Side-chain changes in a nanobody designed against an ester cyclase

The surface this nanobody covered on its target, an ester cyclase from an Anaerolineales bacterium, was mostly nonpolar. It took in a proline-rich loop, a loop bearing two phenylalanines and parts of neighboring helices, with a few acidic side chains among them.

Target: MSSEQNKQIVRRFVAAGINGVDLATFDELVAEDVDFDAPPGLPRSREGWKQNRLLLQSGFPDAYWAEESVIGEGDTVVWRGVMTGTHTGDFFGIPATGRQIAVTATSMLRVQDGKIVWQRMNSDDLGMMTQLGVVTLPM

Starting nanobody: EVKLVESGGGLVQPGGSLRLSCAASGSILSFFLMGWYRQTPGKQRDLVADIIVIGFTNYGDSVKGRFTISRDNTKNTVYLQMNSLKPEDTAVYYCYGEVFRLFDYWGQGTQVTVSS

The two are predicted to dock like this:
């Protein structure tokens, strides 16, 4: 598939699967054995990714990933944007704080035969914890 | 101050059972992942079992089918039921907890000795 087609697959996945929490879109656009950047202890698979999204939903019901840019080369797509949300439930063991966050994330994905097969992500996790008030940075 | 406190270790005969527990205290944070590692002198700590807040578990190959990990999220406590114990299970067992990739915590360890 072309790099433009691969970019559109990723953009559809983010819009419907991630932002819309449409779990059927995971079945359409993500390989069953996808090697995604799972939190420790969560399986690296399509079903594990669905669970990861639902865990986030419980902590940030209004979670939204706003696209800033998407680039593609061959099978590789890089998505960059900002995740926003309000922390009103448990998030990976962190009890609700009521605080709002805005954190940047960059995701590198690979698409084969119309399906996402691999993903790695860097996000501003320390910034998130600081915004939630869970962490005070050392001097 | 976050502390992990293990209990339940001791001496047991081969084929016996022990139940370890580990309670987390000193923070309003819950651990997304809690678990157990074990270590014999001169060797690295090996994963025994871990469990995440929603119940997904992983086990080391040598303990599968014999050990069961569980947790009580309301008490911030993790348990390890160890059945069919063997001499090779003799080790110091360490409780481990992790909060969102940023903070990991270890207990002081509890000795488990399996001998006749």
């Amino acid at each position: 598939m072309s790099s433009e087609q691969n970019k559109q697959i990723v953009r559809r996945f983010v819009a419907a699967g991630i932002n819309g929490v449409d779990l059927a879109t995971f079945d359409e656009l993500v390989a069953e054995d996808v090697d995604f950047d799972a939190p420790p202890g969560l399986p690296r698979s399509r079903e594990g990714w669905k669970q990861n999204r639902l865990l986030l939903q419980s902590g940030f019901p209004d979670a939204y990933w706003a696209e800033e840019s998407v680039i593609g080369e061959g099978d590789t797509v890089v998505w960059r944007g900002v995740m926003t949300g309000t922390h009103t439930g448990d998030f990976f063991g962190i009890p609700a704080t009521g605080r709002q966050i805005a954190v940047t994330a960059t995701s590198m994905l690979r698409v084969q035969d119309g399906k996402i097969v691999w993903q790695r992500m860097n996000s501003d996790d320390l910034g998130m914890m600081t915004q939630l008030g869970v962490v005070t940075l050392p001097m | 101050e976050v502390k992990l406190v293990e209990s339940g270790g001791g001496l047991v005969q081969p084929g016996g059972s022990l139940r370890l527990s580990c309670a987390a205290s000193g923070s309003i944070l819950s651990f997304f992942l809690m678990g157990w590692y074990r270590q014999t002198p001169g060797k690295q700590r090996d994963l025994v079992a871990d469990i995440i807040v929603i119940g997904f578990t992983n086990y080391g190959d040598s303990v599968k089918g014999r050990f069961t990990i569980s947790r009580d999220n309301t008490k911030n406590t993790v348990y390890l039921q160890m059945n069919s114990l063997k001499p090779e299970d003799t080790a110091v067992y360490y409780c481990y907890g992790e909060v969102f990739r940023l903070f990991d915590y270890w207990g002081q360890g509890t000795q488990v000795t399996v001998s006749s």

All structures and binding changes here were computed, and none was confirmed by measurement. Numbering runs sequentially along each chain, without an antibody scheme. Every substitution was made in the binder, on the best design so far, called the parent.

1. R101H/L102G changed two CDR3 neighbors. Arg101 had only grazed target Asp37, Ala38, Pro40 and Asp125, while Leu102 lay against target Asp125 and Met129. The predicted hold was looser, so the starting design stayed the parent. The variant could not be placed reliably. Losing a positive charge near two aspartates may have hurt, as may trading leucine for flexible glycine.

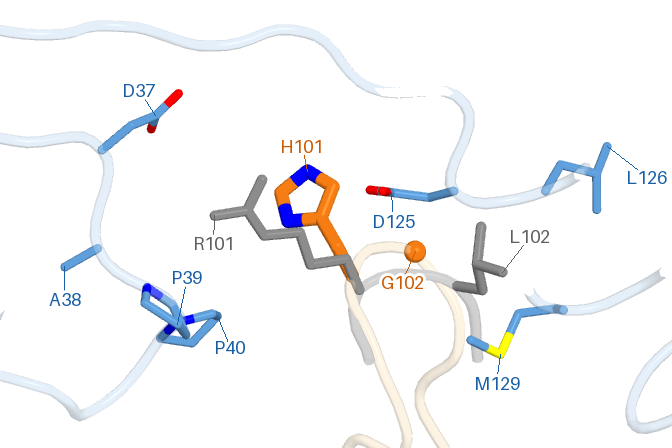
R101H/L102G laid onto the parent's pose near target Asp37, Asp125 and Met129, with old side chains gray, new ones orange and target residues blue. Only one of the repeated predictions is pictured each time, with dashes for its possible hydrogen bonds; the description keeps to bonds found in a majority of the models.

2. S30K/F31P/F100Y spanned CDR1 and CDR3. Ser30 had shared a backbone hydrogen bond with target Gly93, Phe31 had no lasting contact, and Phe100 sat among target Phe91, Phe92, Asp125, Met128 and Met129. Honestly, this looked like a large improvement in the prediction, and it became the parent. Tyr100 kept those neighbors and added a hydrogen bond to target Asp125, Lys30 kept the backbone bond, and binder Phe103 picked up target Met129 and Val134. Pro31 made no steady contact but may have stiffened CDR1. No single substitution could be credited.

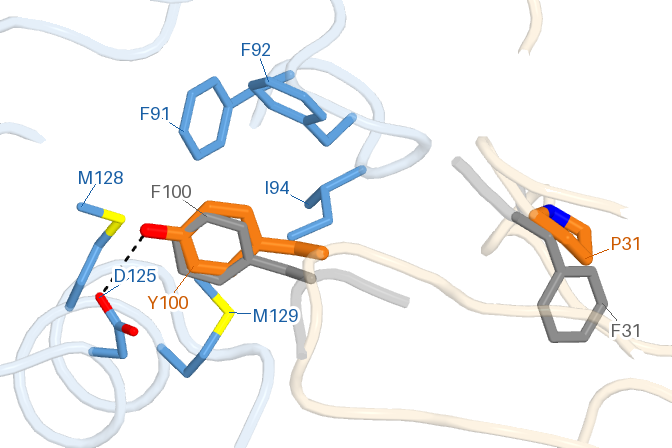
F100Y and F31P with target Phe91, Phe92, Asp125 and Met129.

3. L29F/L33P/R101H replaced the leucines resting on target Ile94 and Pro40, respectively, and the arginine skimming the target's Asp37 to Pro40 stretch. Computed binding showed a large decrease, and the parent stayed. No dependable pose emerged. Proline may have distorted the end of CDR1, though R101H had also been part of the first loss.

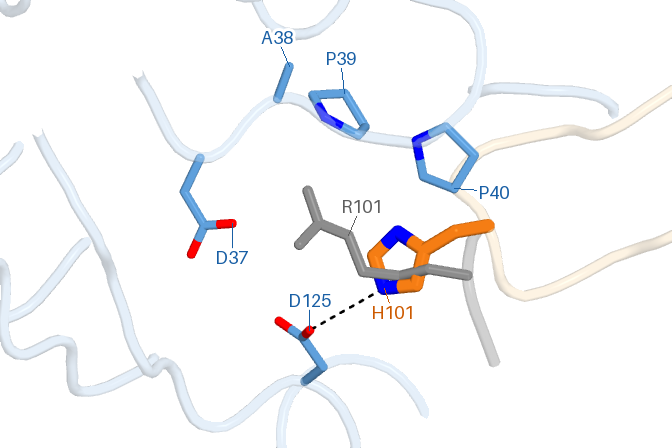
R101H beside target Asp37, Pro39, Pro40 and Asp125.

4. I52M/V99I/R101F altered Ile52, which touched target Gly41 and Leu42, Val99, which touched target Ile94, and the lightly engaged Arg101. Together they were predicted to reduce affinity sharply and were dropped. The binding mode was uncertain, so crowding and the lost charge were only possible explanations.

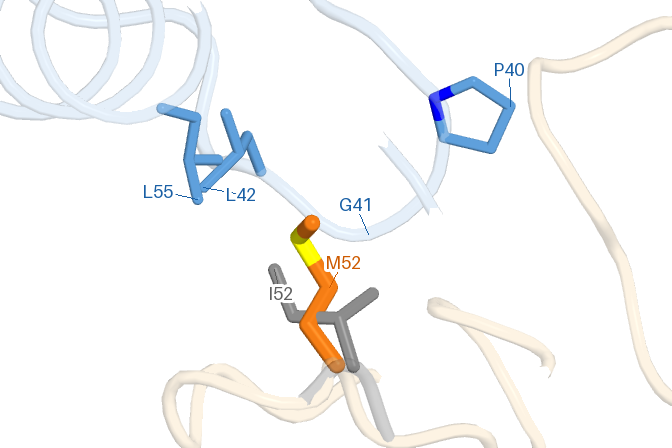
I52M with target Pro40, Gly41, Leu42 and Leu55.

5. L29Y/F56H/L102T made three contacts more polar: Leu29 on target Ile94, Phe56 of CDR2 on target Leu42, Pro43 and Gln51, and Leu102 on target Asp125. The modelled variant bound less tightly than the parent and was set aside. Tyr29 added target Pro95 and Val134, Thr102 shifted to target Met129, and His56 hydrogen-bonded to target Gln51 but left Leu42. Binder Phe103 also lost target Met129. The new contacts apparently did not repay the lost nonpolar packing.

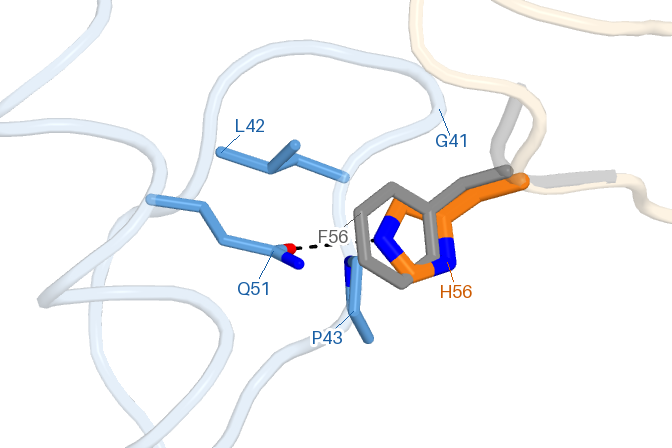
F56H with target Leu42, Pro43 and Gln51.

6. F32P/F103Y changed a CDR1 ring lying on target Leu55 and Phe92 and a CDR3 ring lying on target Met129, Val134 and Val135. The predicted grip was far looser, leaving the parent in place. There was no trustworthy pose, but proline would have removed aromatic packing and constrained the backbone, and tyrosine may have brought a hydroxyl into greasy surroundings.

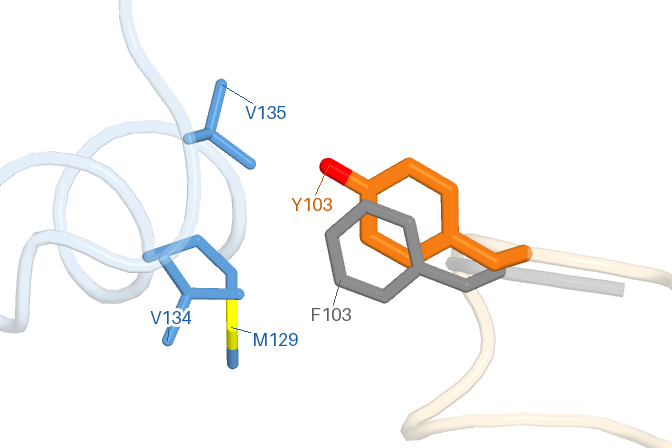
F103Y with target Met129, Val134 and Val135.

7. L29E/K30R replaced the leucine on target Ile94 and the lysine whose backbone bonded to target Gly93. In the model this looked like a big step backward, and it was not kept. Arg30 preserved the bond, whereas Glu29 left target Ile94 and only brushed Gly93, Pro95 and Val134. A carboxylate facing that nonpolar patch seemed the likelier cause.

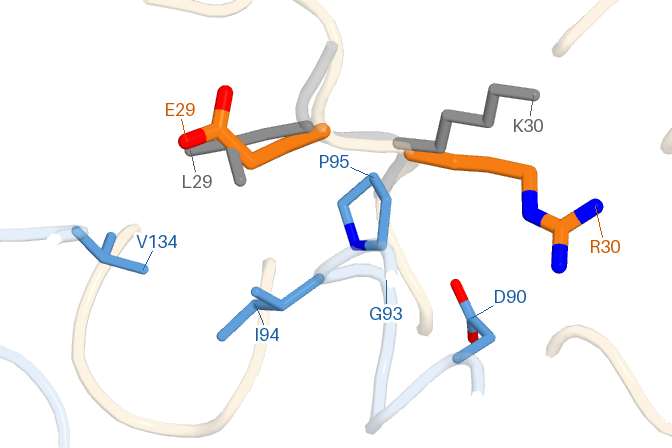
L29E/K30R with target Gly93, Ile94, Pro95 and Val134.

8. F32H/I54K changed two residues that both leaned on target Leu55, with Phe32 also reaching target Phe92. Predicted binding decreased, and the parent stood. His32 and Lys54 kept the same partners, so the contacts did not explain the loss. Polar groups generally cost more to take out of water, which may have mattered here.

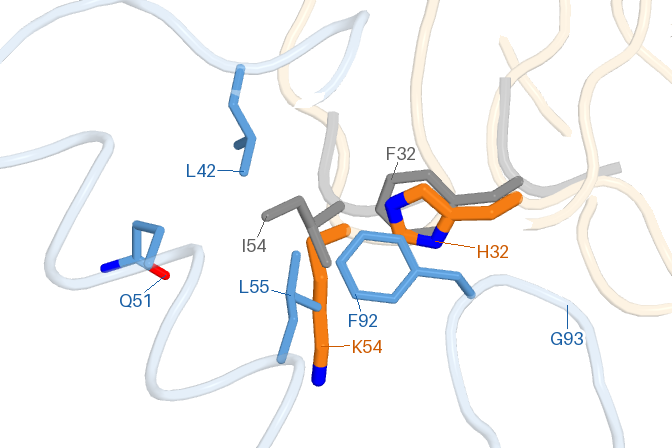
F32H/I54K with target Leu55 and Phe92.

9. I28T/I52A shortened Ile28, at the fringe near target Gly93 and Pro95, and Ile52, which lay on target Gly41 and Leu42. The pair was predicted to boost affinity and joined the parent. Thr28 stayed peripheral and Ala52 touched only target Gly41, but binder Phe32 gained target Gly41 and Leu42, and binder Leu33 also reached that glycine. The smaller residue at 52 perhaps let the target loop settle against CDR1. Binder Tyr100 lost its packing and hydrogen bond with target Asp125, suggesting that bond was dispensable.

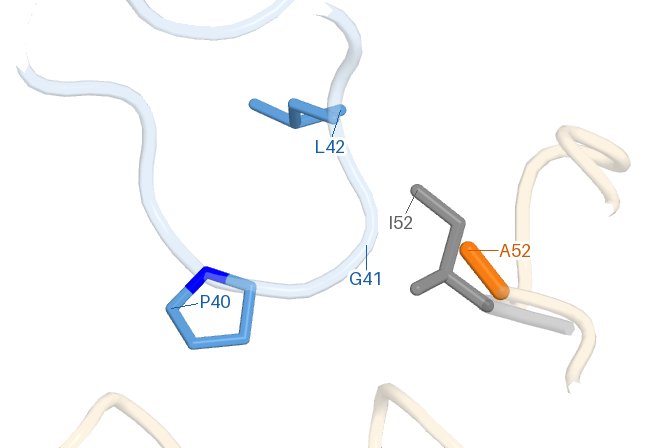
I52A with target Pro40, Gly41 and Leu42.

10. L33K/F56W/F103D involved all three CDRs. Leu33 had covered target Pro40 and Gly41, Phe56 target Leu42, Pro43 and Gln51, and Phe103 target Met129, Val134 and Val135. The variant was computed to bind far less tightly than the parent and was discarded. It found no convincing position. Two charges on nonpolar patches were plausible culprits, and tryptophan's effect could not be separated from theirs.

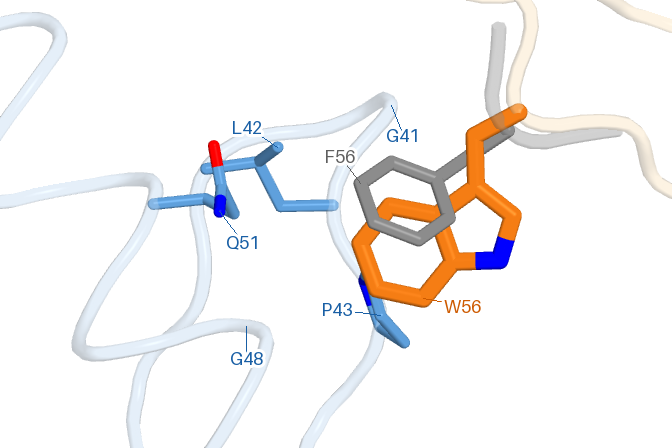
F56W laid onto the parent's pose near target Leu42, Pro43 and Gln51.

11. K30F/F32I/Y100H replaced Lys30, backbone-bonded to target Gly93, and two rings. Phe32 had spanned target Gly41, Leu42, Leu55 and Phe92, and Tyr100 had met target Phe91, Phe92, Met128 and Met129. The modelled hold was much looser, so the parent remained. The pose was unresolved, but shrinking both side chains around target Phe92 could have undermined the center of the interface.

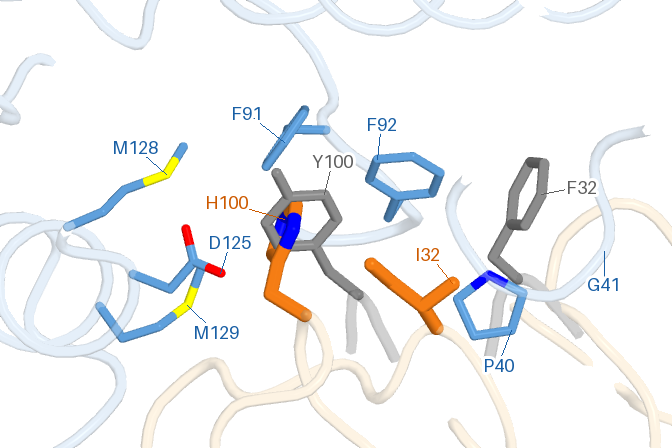
Y100H and F32I with target Gly41, Phe91, Phe92 and Met129.

12. F32L/F103L exchanged the ring between target Leu42, Leu55 and Phe92 and the ring over target Met129, Val134 and Val135. By prediction this looked like a major setback, and it went no further. No reliable complex was available to inspect. Since leucine is also nonpolar, size or flat aromatic shape probably mattered at one or both positions.

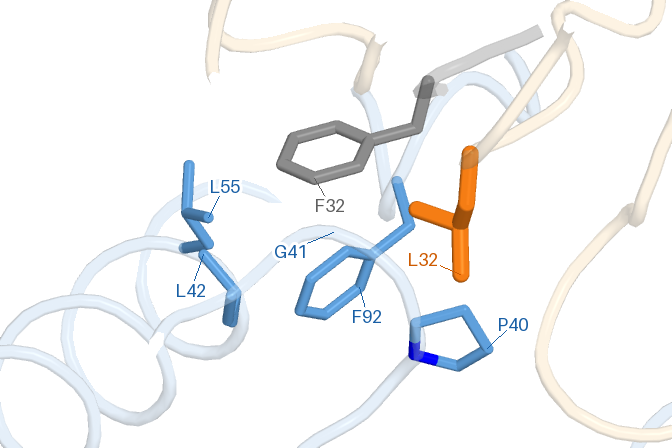
F32L with target Gly41, Leu42, Leu55 and Phe92.

13. K30M/R101P changed the lysine by target Gly93 and Arg101, which by then lay on target Pro39 and hydrogen-bonded to the backbone of target Asp37. Computed binding fell steeply, and the parent was retained. The variant's placement was unclear. Proline could not have supplied arginine's hydrogen bond and may have bent CDR3, whereas methionine could in principle have kept the backbone bond at 30.

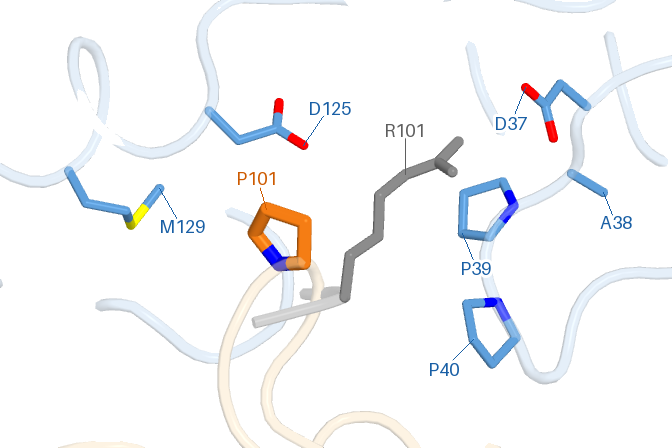
R101P with target Asp37, Pro39 and Asp125.

14. F32N/V99L replaced the ring touching target Gly41, Leu42, Leu55 and Phe92 and the valine on target Ile94. These were predicted to reduce affinity greatly and were not carried forward. Leu99 still met target Ile94, but Asn32 kept only target Phe92. Binder Leu33 lost target Gly41, and binder Phe103 lost target Val134. Most likely the small polar amide could not fill the ring's space.

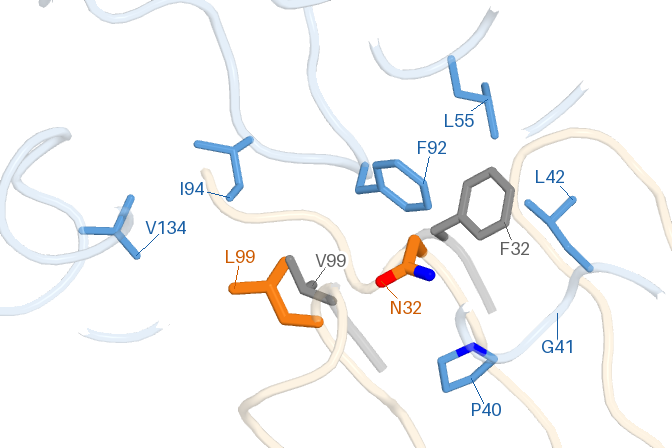
F32N/V99L with target Leu42, Leu55, Phe92 and Ile94.

15. V53A/E98A trimmed Val53 in CDR2, which had no regular target contact, and Glu98 in CDR3, which pressed on target Pro40. The modelled variant bound more tightly than the parent and replaced it. Ala53 still made no steady contact and Ala98 scarcely reached target Pro40, while binder Tyr100 gained target Pro39. Removing a charge beside the proline-rich loop may have helped, though neither substitution was tested alone.

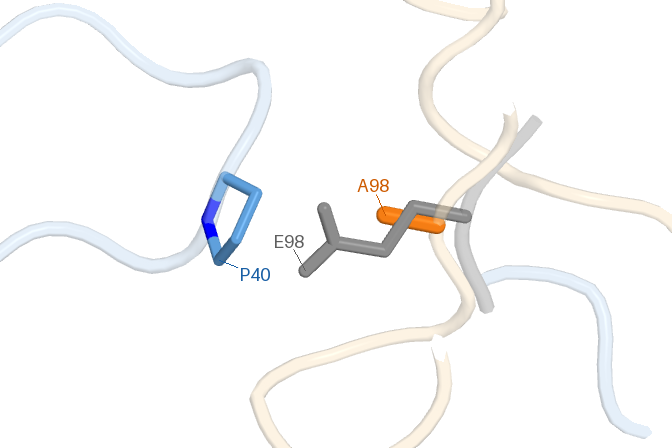
E98A beside target Pro40.

The best design came from trial 15 and carried I28T/S30K/F31P/I52A/V53A/E98A/F100Y. It was predicted to bind far better than the start, with a confidently modelled interface.

Final nanobody: EVKLVESGGGLVQPGGSLRLSCAASGSTLKPFLMGWYRQTPGKQRDLVADIAAIGFTNYGDSVKGRFTISRDNTKNTVYLQMNSLKPEDTAVYYCYGAVYRLFDYWGQGTQVTVSS

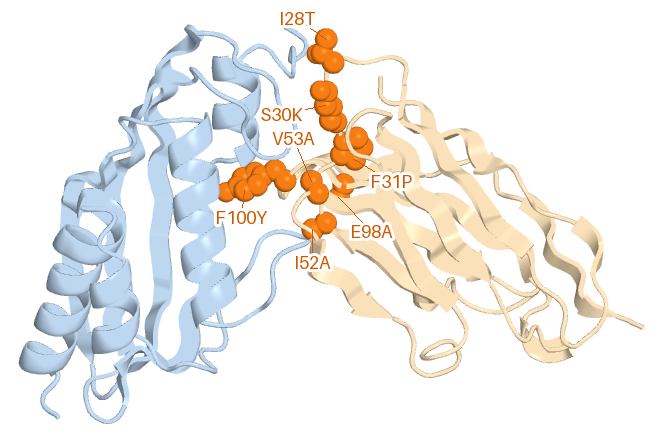
The whole final complex, with the target pale blue, the binder pale orange and side chains that differ from the start as orange spheres.

Overall, the predictions favored a nonpolar binder face built around aromatic rings: Phe32 bridging target Gly41, Leu42, Leu55 and Phe92, Tyr100 on target Pro39, Phe91 and Phe92, Phe103 on target Met129, Val134 and Val135, and Phe56 on target Leu42, Pro43 and Gln51. Aliphatic binder residues Leu29, Leu33, Ile54, Val99 and Leu102 filled in around them. The polar anchors were the backbone of binder residue 30, bonded to target Gly93, and binder Arg101, which ended with both a hydrogen bond and a salt bridge to target Asp37.

The predictions also favored designs with small side chains at binder positions 52, 53 and 98. They disfavored every design that replaced Phe32, Arg101 or Phe103, put a charge at 29, 33 or 54, or put proline at a contacting position. Because substitutions always came in groups, these preferences for individual positions remained inferences.